# Mutating a minibinder against a MarR family regulator

The target was a DNA-binding transcriptional regulator of the MarR family, from Bacillota.

Target sequence: MVNHNNAAPQENLSIMDSMVQLSFLVQGILNGVGAEYDVSIIQIRLFGILRDRELNMLQLAQYLGLDKSSITGLINRAERRGLVERSNSPHDRRVNYVKVTAEGRQIIQTVSSKIQHQIQAITDNLNEDERSQFIALASKMLLPSGRS

Starting binder: SLLQEMKDSLLQRARERNSEVAIKYIEDLFAVIEKEKDDGDDEEDLIRIYEPEFQFVRFYLKYYAGRNR

A model of the two together, with the target as the first chain:
Amino acid sequence: MVNHNNAAPQENLSIMDSMVQLSFLVQGILNGVGAEYDVSIIQIRLFGILRDRELNMLQLAQYLGLDKSSITGLINRAERRGLVERSNSPHDRRVNYVKVTAEGRQIIQTVSSKIQHQIQAITDNLNEDERSQFIALASKMLLPSGRS
Amino acid sequence: SLLQEMKDSLLQRARERNSEVAIKYIEDLFAVIEKEKDDGDDEEDLIRIYEPEFQFVRFYLKYYAGRNR
């Protein structure tokens, strides 16, 4: 039986509704995996910023939108867990740089893999063609403006 | 605490709308925040850091969750 216009027993989601509900679901996965592996979302953001670089405390505060005392507390807790480490600048011993340890990198890799797996489970209801179509459409939506 | 009051209020609203998706989201979000608070992060800083997530779930509960179609 073909459903009438907007009379389907299932939701007819607008594009906005679809994007908002998917965003809510994806963020829920991030929160759940973070809680499961005892890694906070702020720590995940910290690791993302430090992925390929070492930063001082001022730079970290600016990137994270935190004041100096809050960033110091965050770094102290991450350091006690062995996830980051401090070192002195060779140019100024008063300047501390922060980098992710080997153990920290391993944990964030594990967390990222788990997140990817749970996101893939969301798409289990899609066949191969539908997944390809979704990726193609999402890619089009993410293209930057062509004008400068 | 202020975080606990916010959590309880959001959960009540999610239950009133019969939204299991919102309930799970709120529980997982606050589980993360509570661990950060237990690790010594300041409550006011946590509220500021997670304000976008709080606004997002409030928006979702108002316009999309449960019977609000």

All structures and outcomes here are model predictions, and none was checked by experiment.

Trial 1. F56Y probably improved binding greatly. The starting binder had no reliable placement on the target. In the variant, Y56 on helix 3 lay against target F24 and Q27 and hydrogen-bonded to S23 and the F24 backbone. The added hydroxyl may have helped fix the ring on this partly polar surface. This design became the current lead.

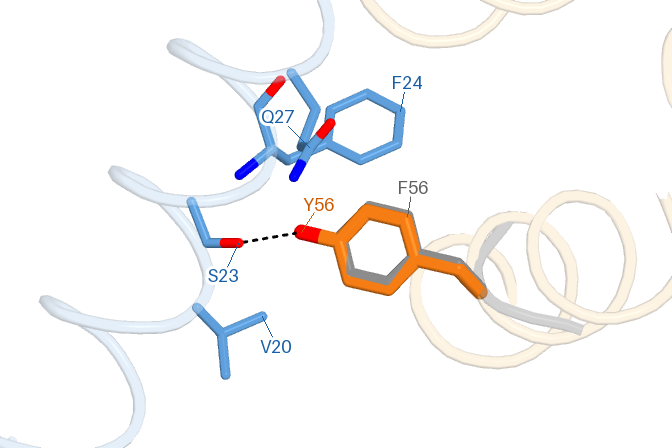
F56Y near target V20, S23, F24 and Q27, with the old binder laid onto the new pose, the old side chain gray, the new one orange and target residues blue. Throughout, dashed lines are the polar contacts of just the one model drawn; only those that persist from model to model count as bonds in the text.

Trial 2. Relative to the current lead, predicted affinity decreased following V32L+R67K. On helix 2, L32 kept valine's contacts with target A35, D38, V39 and S40 and added N31 and G34. In the C-terminal loop, however, K67 failed to retain arginine's salt bridge to target D17. The lost bridge or the bulkier leucine could have been responsible, and neither mutation was kept.

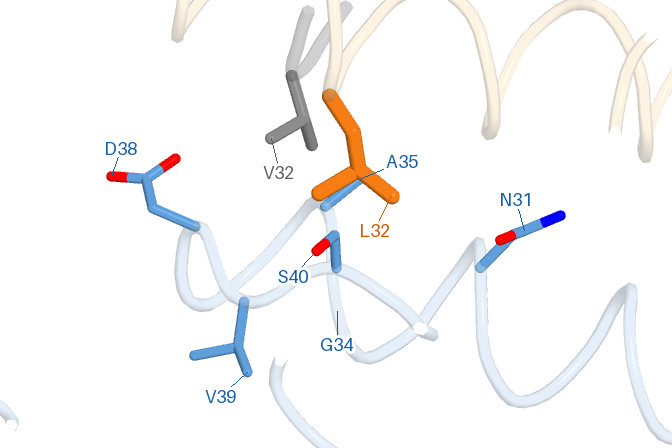
V32L with target N31, G34, A35, D38, V39 and S40.

Trial 3. The predicted affinity class for R48K+Y64F was improved. On helix 3, R48 had hydrogen-bonded to target S69 and S70; K48 kept the S69 bond and formed a salt bridge with D67. F64 retained tyrosine's contacts with target D17 and V20, reached M16 and made a backbone hydrogen bond to Q21. Better charge pairing and a more hydrophobic ring were both plausible contributors, and both mutations entered the current lead.

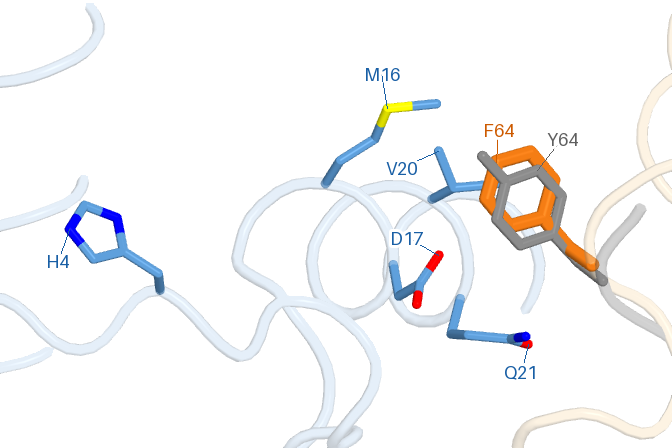
Y64F with target H4, M16, D17, V20 and Q21.

Trial 4. The short version for Y50F was likely much worse binding. Phenylalanine still rested on target S40 and I42 from helix 3, but could not make tyrosine's hydrogen bond to S40. Binder Y25 also lost its backbone bond to target N31. Since only a hydroxyl had been removed, that group appeared to be an important anchor, and Y50 stayed.

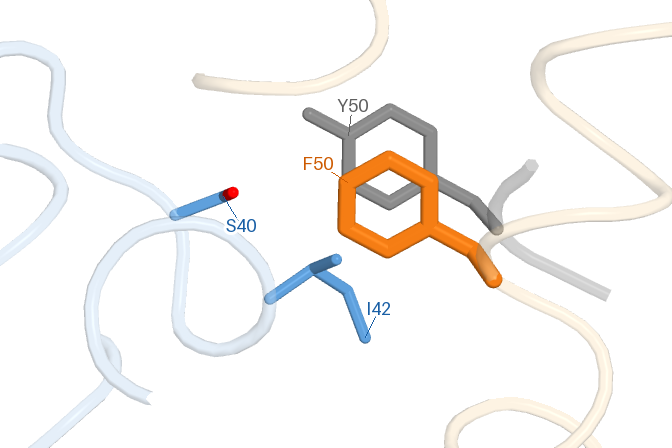
Y50F with target S40 and I42.

Trial 5. With the current lead as the baseline, Y56S sharply lowered predicted affinity. Serine hydrogen-bonded to target Q27 but gave up the ring's packing and the bonds to S23 and the F24 backbone. Binder Y60 and F64 also lost their bonds to target Q21. Taken with trial 1, this suggested that the position needed both a ring and a hydroxyl, so tyrosine was retained.

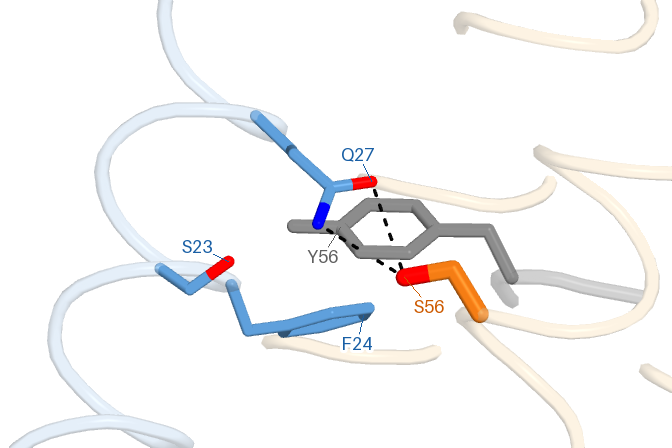
Y56S with target S23, F24 and Q27.

Trial 6. L29Y+K35H probably impaired binding severely. On helix 2, L29 had only grazed target N31 and I41, whereas Y29 sat against N31. H35 kept lysine's contact with target D38 and added a hydrogen bond. Further away, binder Y60 lost target Q21 and binder E53 lost I42, so the two rings may have shifted the binder's seating. The pair was dropped.

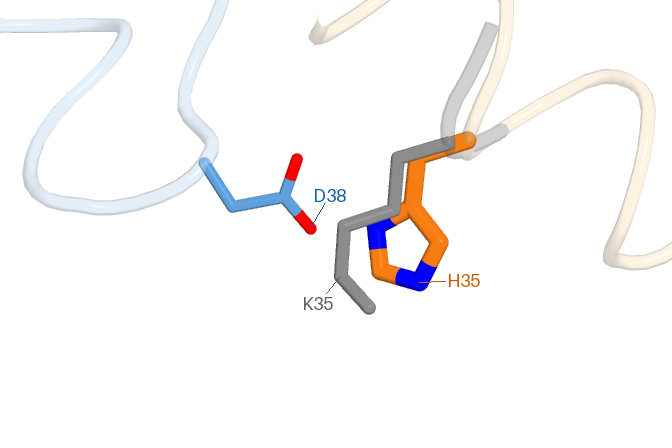
K35H with target D38.

Trial 7. Computed affinity fell far below that of the current lead following D41F+I49M. In the loop between helices 2 and 3, D41 had formed salt bridges with target R77 and R80; phenylalanine merely leaned on L74 and R77. On helix 3, M49 touched target I42 in place of isoleucine's partners, S70 and G73. Removing an acid from beside two arginines seemed the likelier cost, though it was not tested alone. Both mutations were discarded.

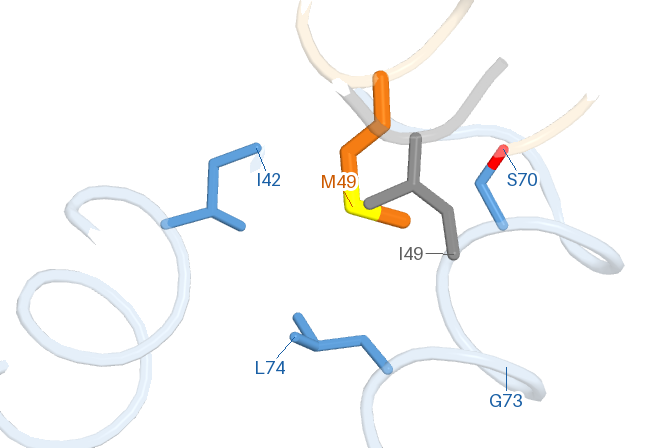
I49M with target I42, S70, G73 and L74.

Trial 8. V21R fell in the improved class for predicted affinity. Valine on helix 2 had touched target F24 only, while arginine covered both F24 and L25. No salt bridge appeared, so the benefit may have come from arginine's long aliphatic stem. Binder Y56 lost its bonds to target S23 and the F24 backbone, showing that a better design need not keep them. R21 joined the current lead.

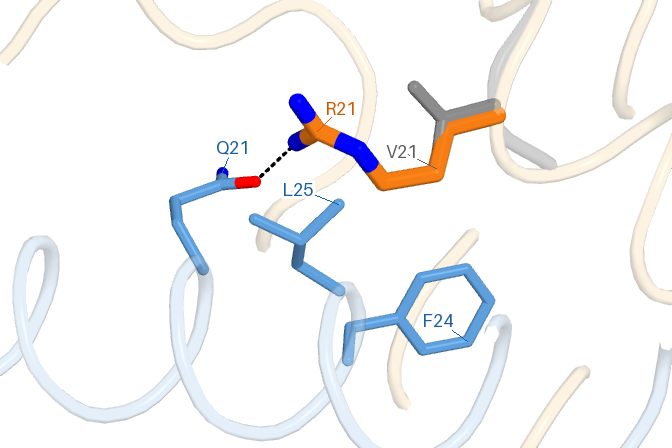
V21R with target Q21, F24 and L25.

Trial 9. In short, D45E+I49E likely gave better binding. On helix 3, D45 had lacked a steady partner, and E45 only brushed target S69. E49 kept isoleucine's contact with target S70, gave up G73 and formed a salt bridge with R77. Binder Y56 also regained its bond to the target F24 backbone. Another acid beside the arginines was a plausible explanation, although the mutations were not separated. Both were carried forward.

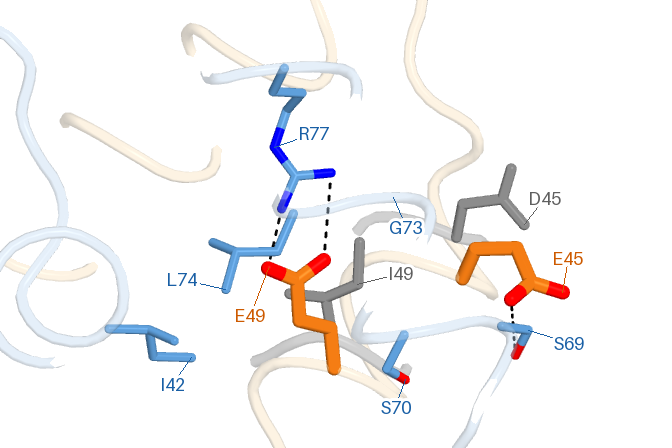
I49E and D45E with target I42, S69, S70, G73, L74 and R77.

Trial 10. Against the current lead, K35Y lowered predicted affinity by a wide margin. Tyrosine kept lysine's contact with target D38 and reached R81, but binder Y25 lost its backbone bond to N31 and binder D28 left A35. As in trial 6, a ring here accompanied losses elsewhere. A flexible, positive side chain apparently suited this spot beside an aspartate better, and K35 remained.

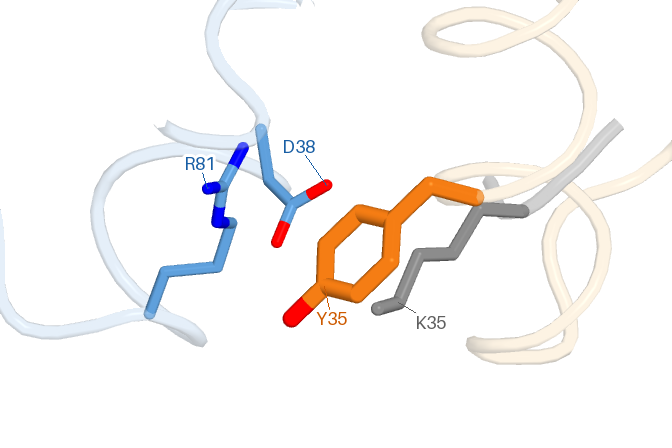
K35Y with target D38 and R81.

Trial 11. S1G probably made no difference to binding. Neither serine nor glycine at the binder's N-terminus made lasting contact with the target, so there was little to gain or lose. The current lead was unchanged.

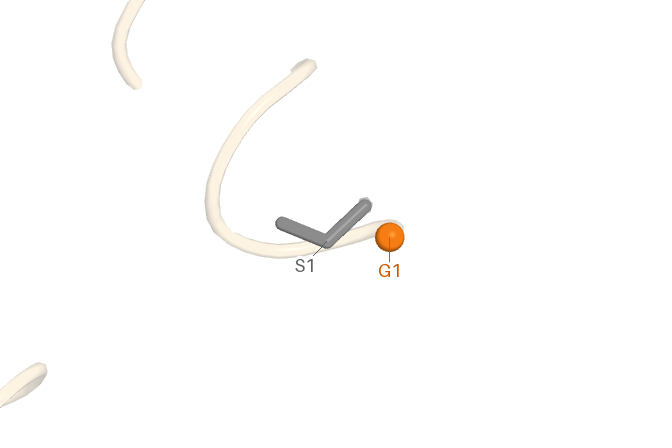
S1G, with no target residue close enough to be drawn.

Trial 12. Following E53K+F64Y, predicted affinity decreased steeply from that of the current lead. The variant could not be placed reliably, leaving its contacts unknown. On helix 3, E53 had lain against target I41 and I42 and paired with R45, while F64 had covered M16, D17 and V20. An earlier lead had docked with Y64, so suspicion fell mainly on putting a positive lysine beside target R45. Neither mutation was adopted.

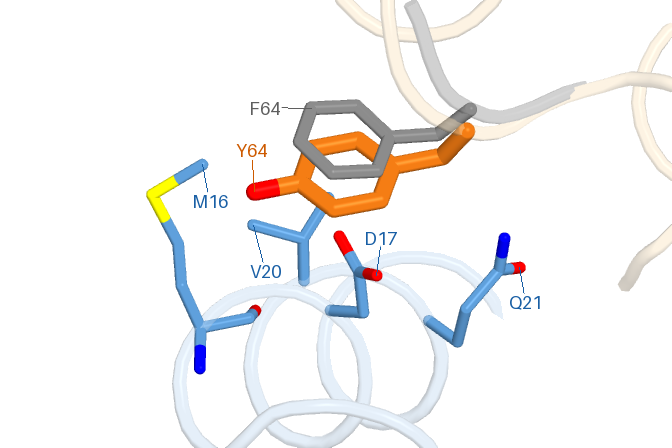
F64Y near target M16, D17, V20 and Q21, with the variant laid onto the earlier design's pose.

Trial 13. The predicted affinity class for F64R+N68H was compromised. F64 had occupied the target patch around M16 and V20, and N68 in the final loop had touched L13 and Q21. Neither replacement found a steady partner. Binder Y63 picked up contacts with target D17, but these apparently did not make up for the lost packing. The pair was rejected.

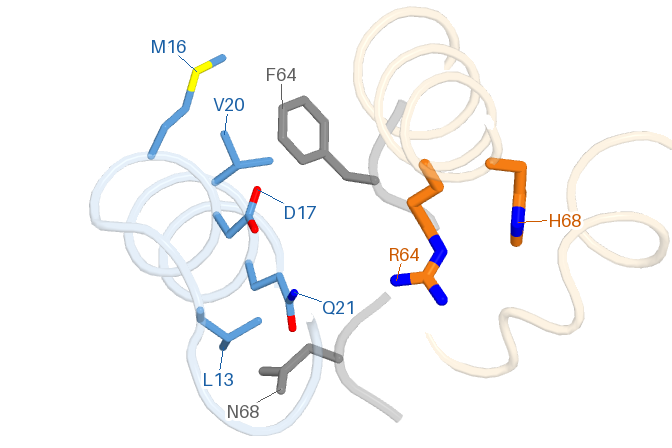
F64R and N68H with target L13, M16, D17, V20 and Q21.

Trial 14. The short version for E36M+E45M was likely no change in binding. M36 on helix 2 still lay along target R77 but lacked glutamate's salt bridge, and M45 settled against S69, which E45 had only skimmed. The bridge may have been dispensable because binder D41 and E49 also paired with R77, or the two effects may have cancelled. The current lead kept both glutamates.

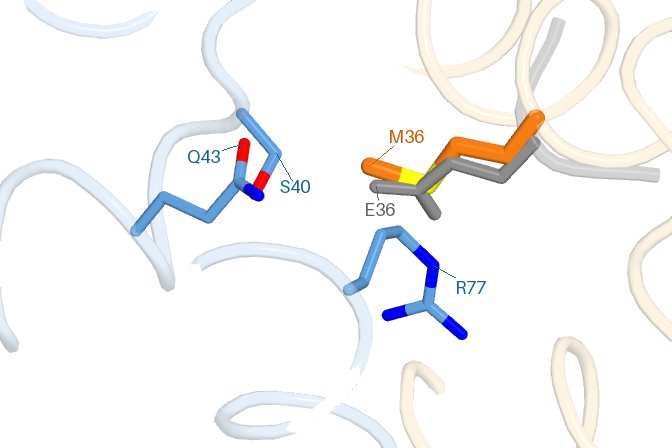
E36M with target S40, Q43 and R77.

Trial 15. Compared with the current lead, Y25A+Y60L greatly lowered predicted affinity. Y25 on helix 2 had spanned target F24, Q27, G28 and N31, whereas alanine held none of them. L60 on helix 3 still touched target F24 but lost tyrosine's packing and hydrogen bond with Q21. Binder R21 also came away from target F24 and L25. Shrinking both residues probably left this surface poorly covered, and both tyrosines stayed.

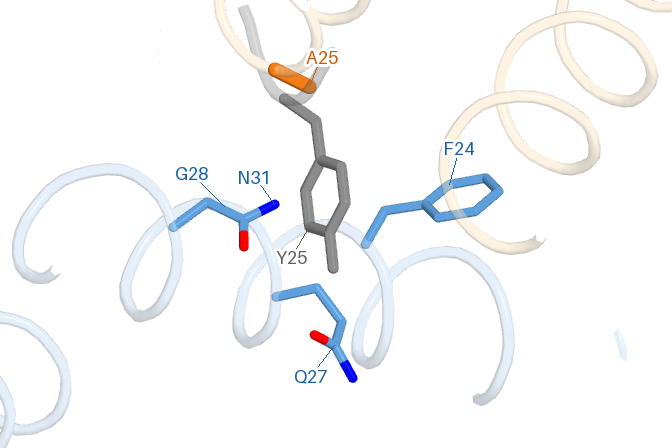
Y25A with target F24, Q27, G28 and N31.

Trial 16. N68D probably left binding about the same. Aspartate kept asparagine's contact with target Q21 but not with L13. Binder D41 lost its bridge to target R77, and binder Y56 its bond to the F24 backbone, with no clear penalty. This peripheral position seemed to tolerate a similarly sized acid, but the mutation was not taken up.

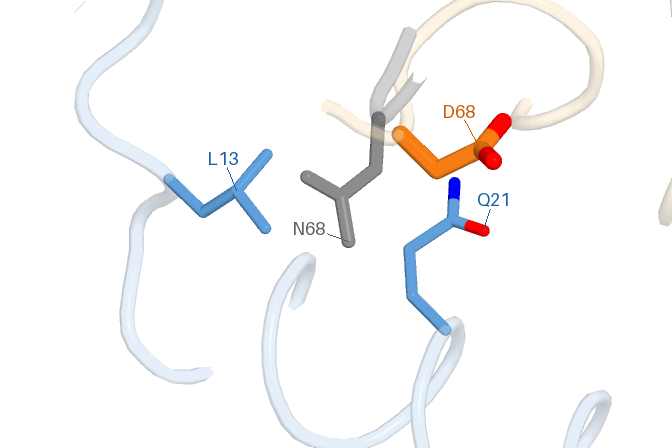
N68D with target L13 and Q21.

Trial 17. With the current lead as reference, modelled affinity decreased markedly following E45K+R67M. K45 lost glutamate's faint contact with target S69. M67 lost arginine's salt bridge to target D17 and only grazed Q21. That bridge had also disappeared in trial 2, which pointed to a role for R67, although the charge reversal at position 45 could have contributed. Neither mutation was kept.

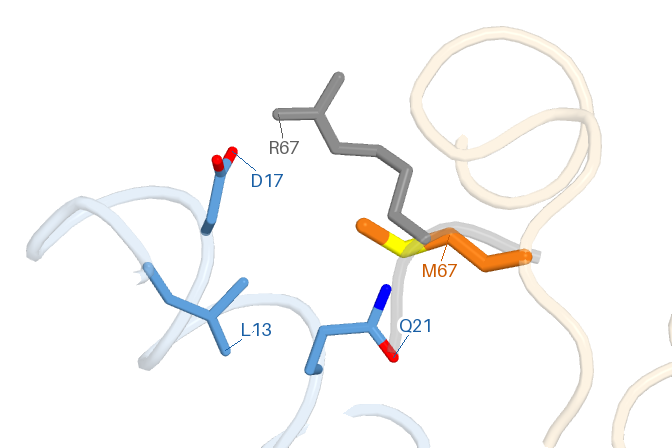
R67M with target L13, D17 and Q21.

Trial 18. D28Y fell in the compromised class for predicted affinity. Tyrosine on helix 2 touched the same target residues as aspartate, namely N31, G32 and A35, and binder R21 gained a hydrogen bond to target Q21. The contacts did not explain the decline. D28 was retained.

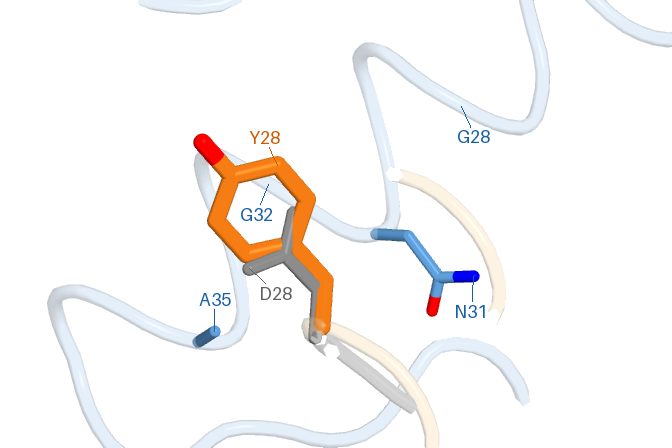
D28Y with target G28, N31, G32 and A35.

Trial 19. In short, L29K+L46Y likely gave much worse binding. Both leucines had been marginal to the interface. K29 hydrogen-bonded to target N31, and Y46 on helix 3 pressed against R77. Meanwhile, binder D41 lost its packing and salt bridge with target R77, and binder E49 left S70. Tyrosine may have crowded these acids, or the leucines may have supported the binder's own fold. The pair was set aside.

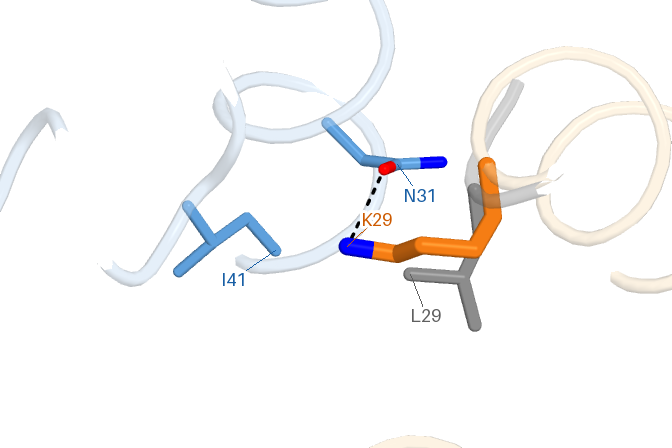
L29K with target N31 and I41.

The best design overall was the one from trial 9, carrying V21R+D45E+R48K+I49E+F56Y+Y64F. It had a confidently modelled interface and was predicted to bind far better than the starting binder.

Final binder: SLLQEMKDSLLQRARERNSERAIKYIEDLFAVIEKEKDDGDDEEELIKEYEPEFQYVRFYLKYFAGRNR

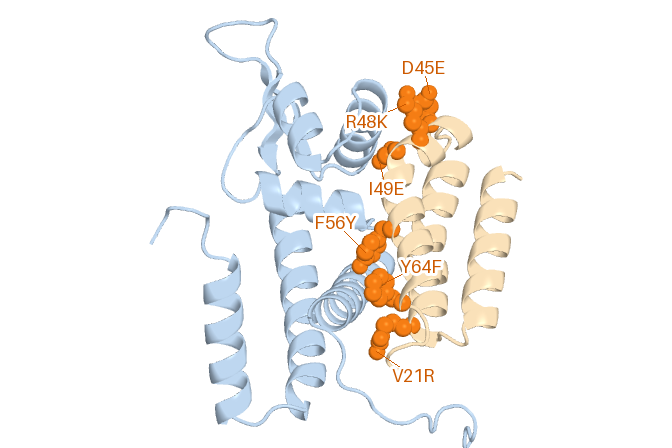
The whole final complex, with the target pale blue, the binder pale orange and side chains that differ from the start shown as orange spheres.

The predictions favored broad coverage of the target helix running from M16 to A35. This came from binder tyrosines 25, 56 and 60 and the long R21 side chain around target F24, with binder F64 against M16 and V20. In the middle of the interface, they favored binder Y50, whose hydroxyl bonded to target S40, next to the compact V32. Charges were best matched locally: binder D41 and E49 at the target's R77 and R80 patch, E53 at R45, K48 at D67, R67 at D17 and K35 near D38. Much of the evidence for these pairings came from double mutations, so their individual worth remained uncertain.

The predictions argued against shrinking the interface aromatics, removing the hydroxyl of Y50 or Y56, placing rings at binder positions 28 or 35, and putting a positive charge opposite target R45. Binder positions 1, 36, 45 and 68 tolerated some substitutions. Extra contacts at a mutated residue often came with worse predicted binding, particularly when established contacts elsewhere were lost.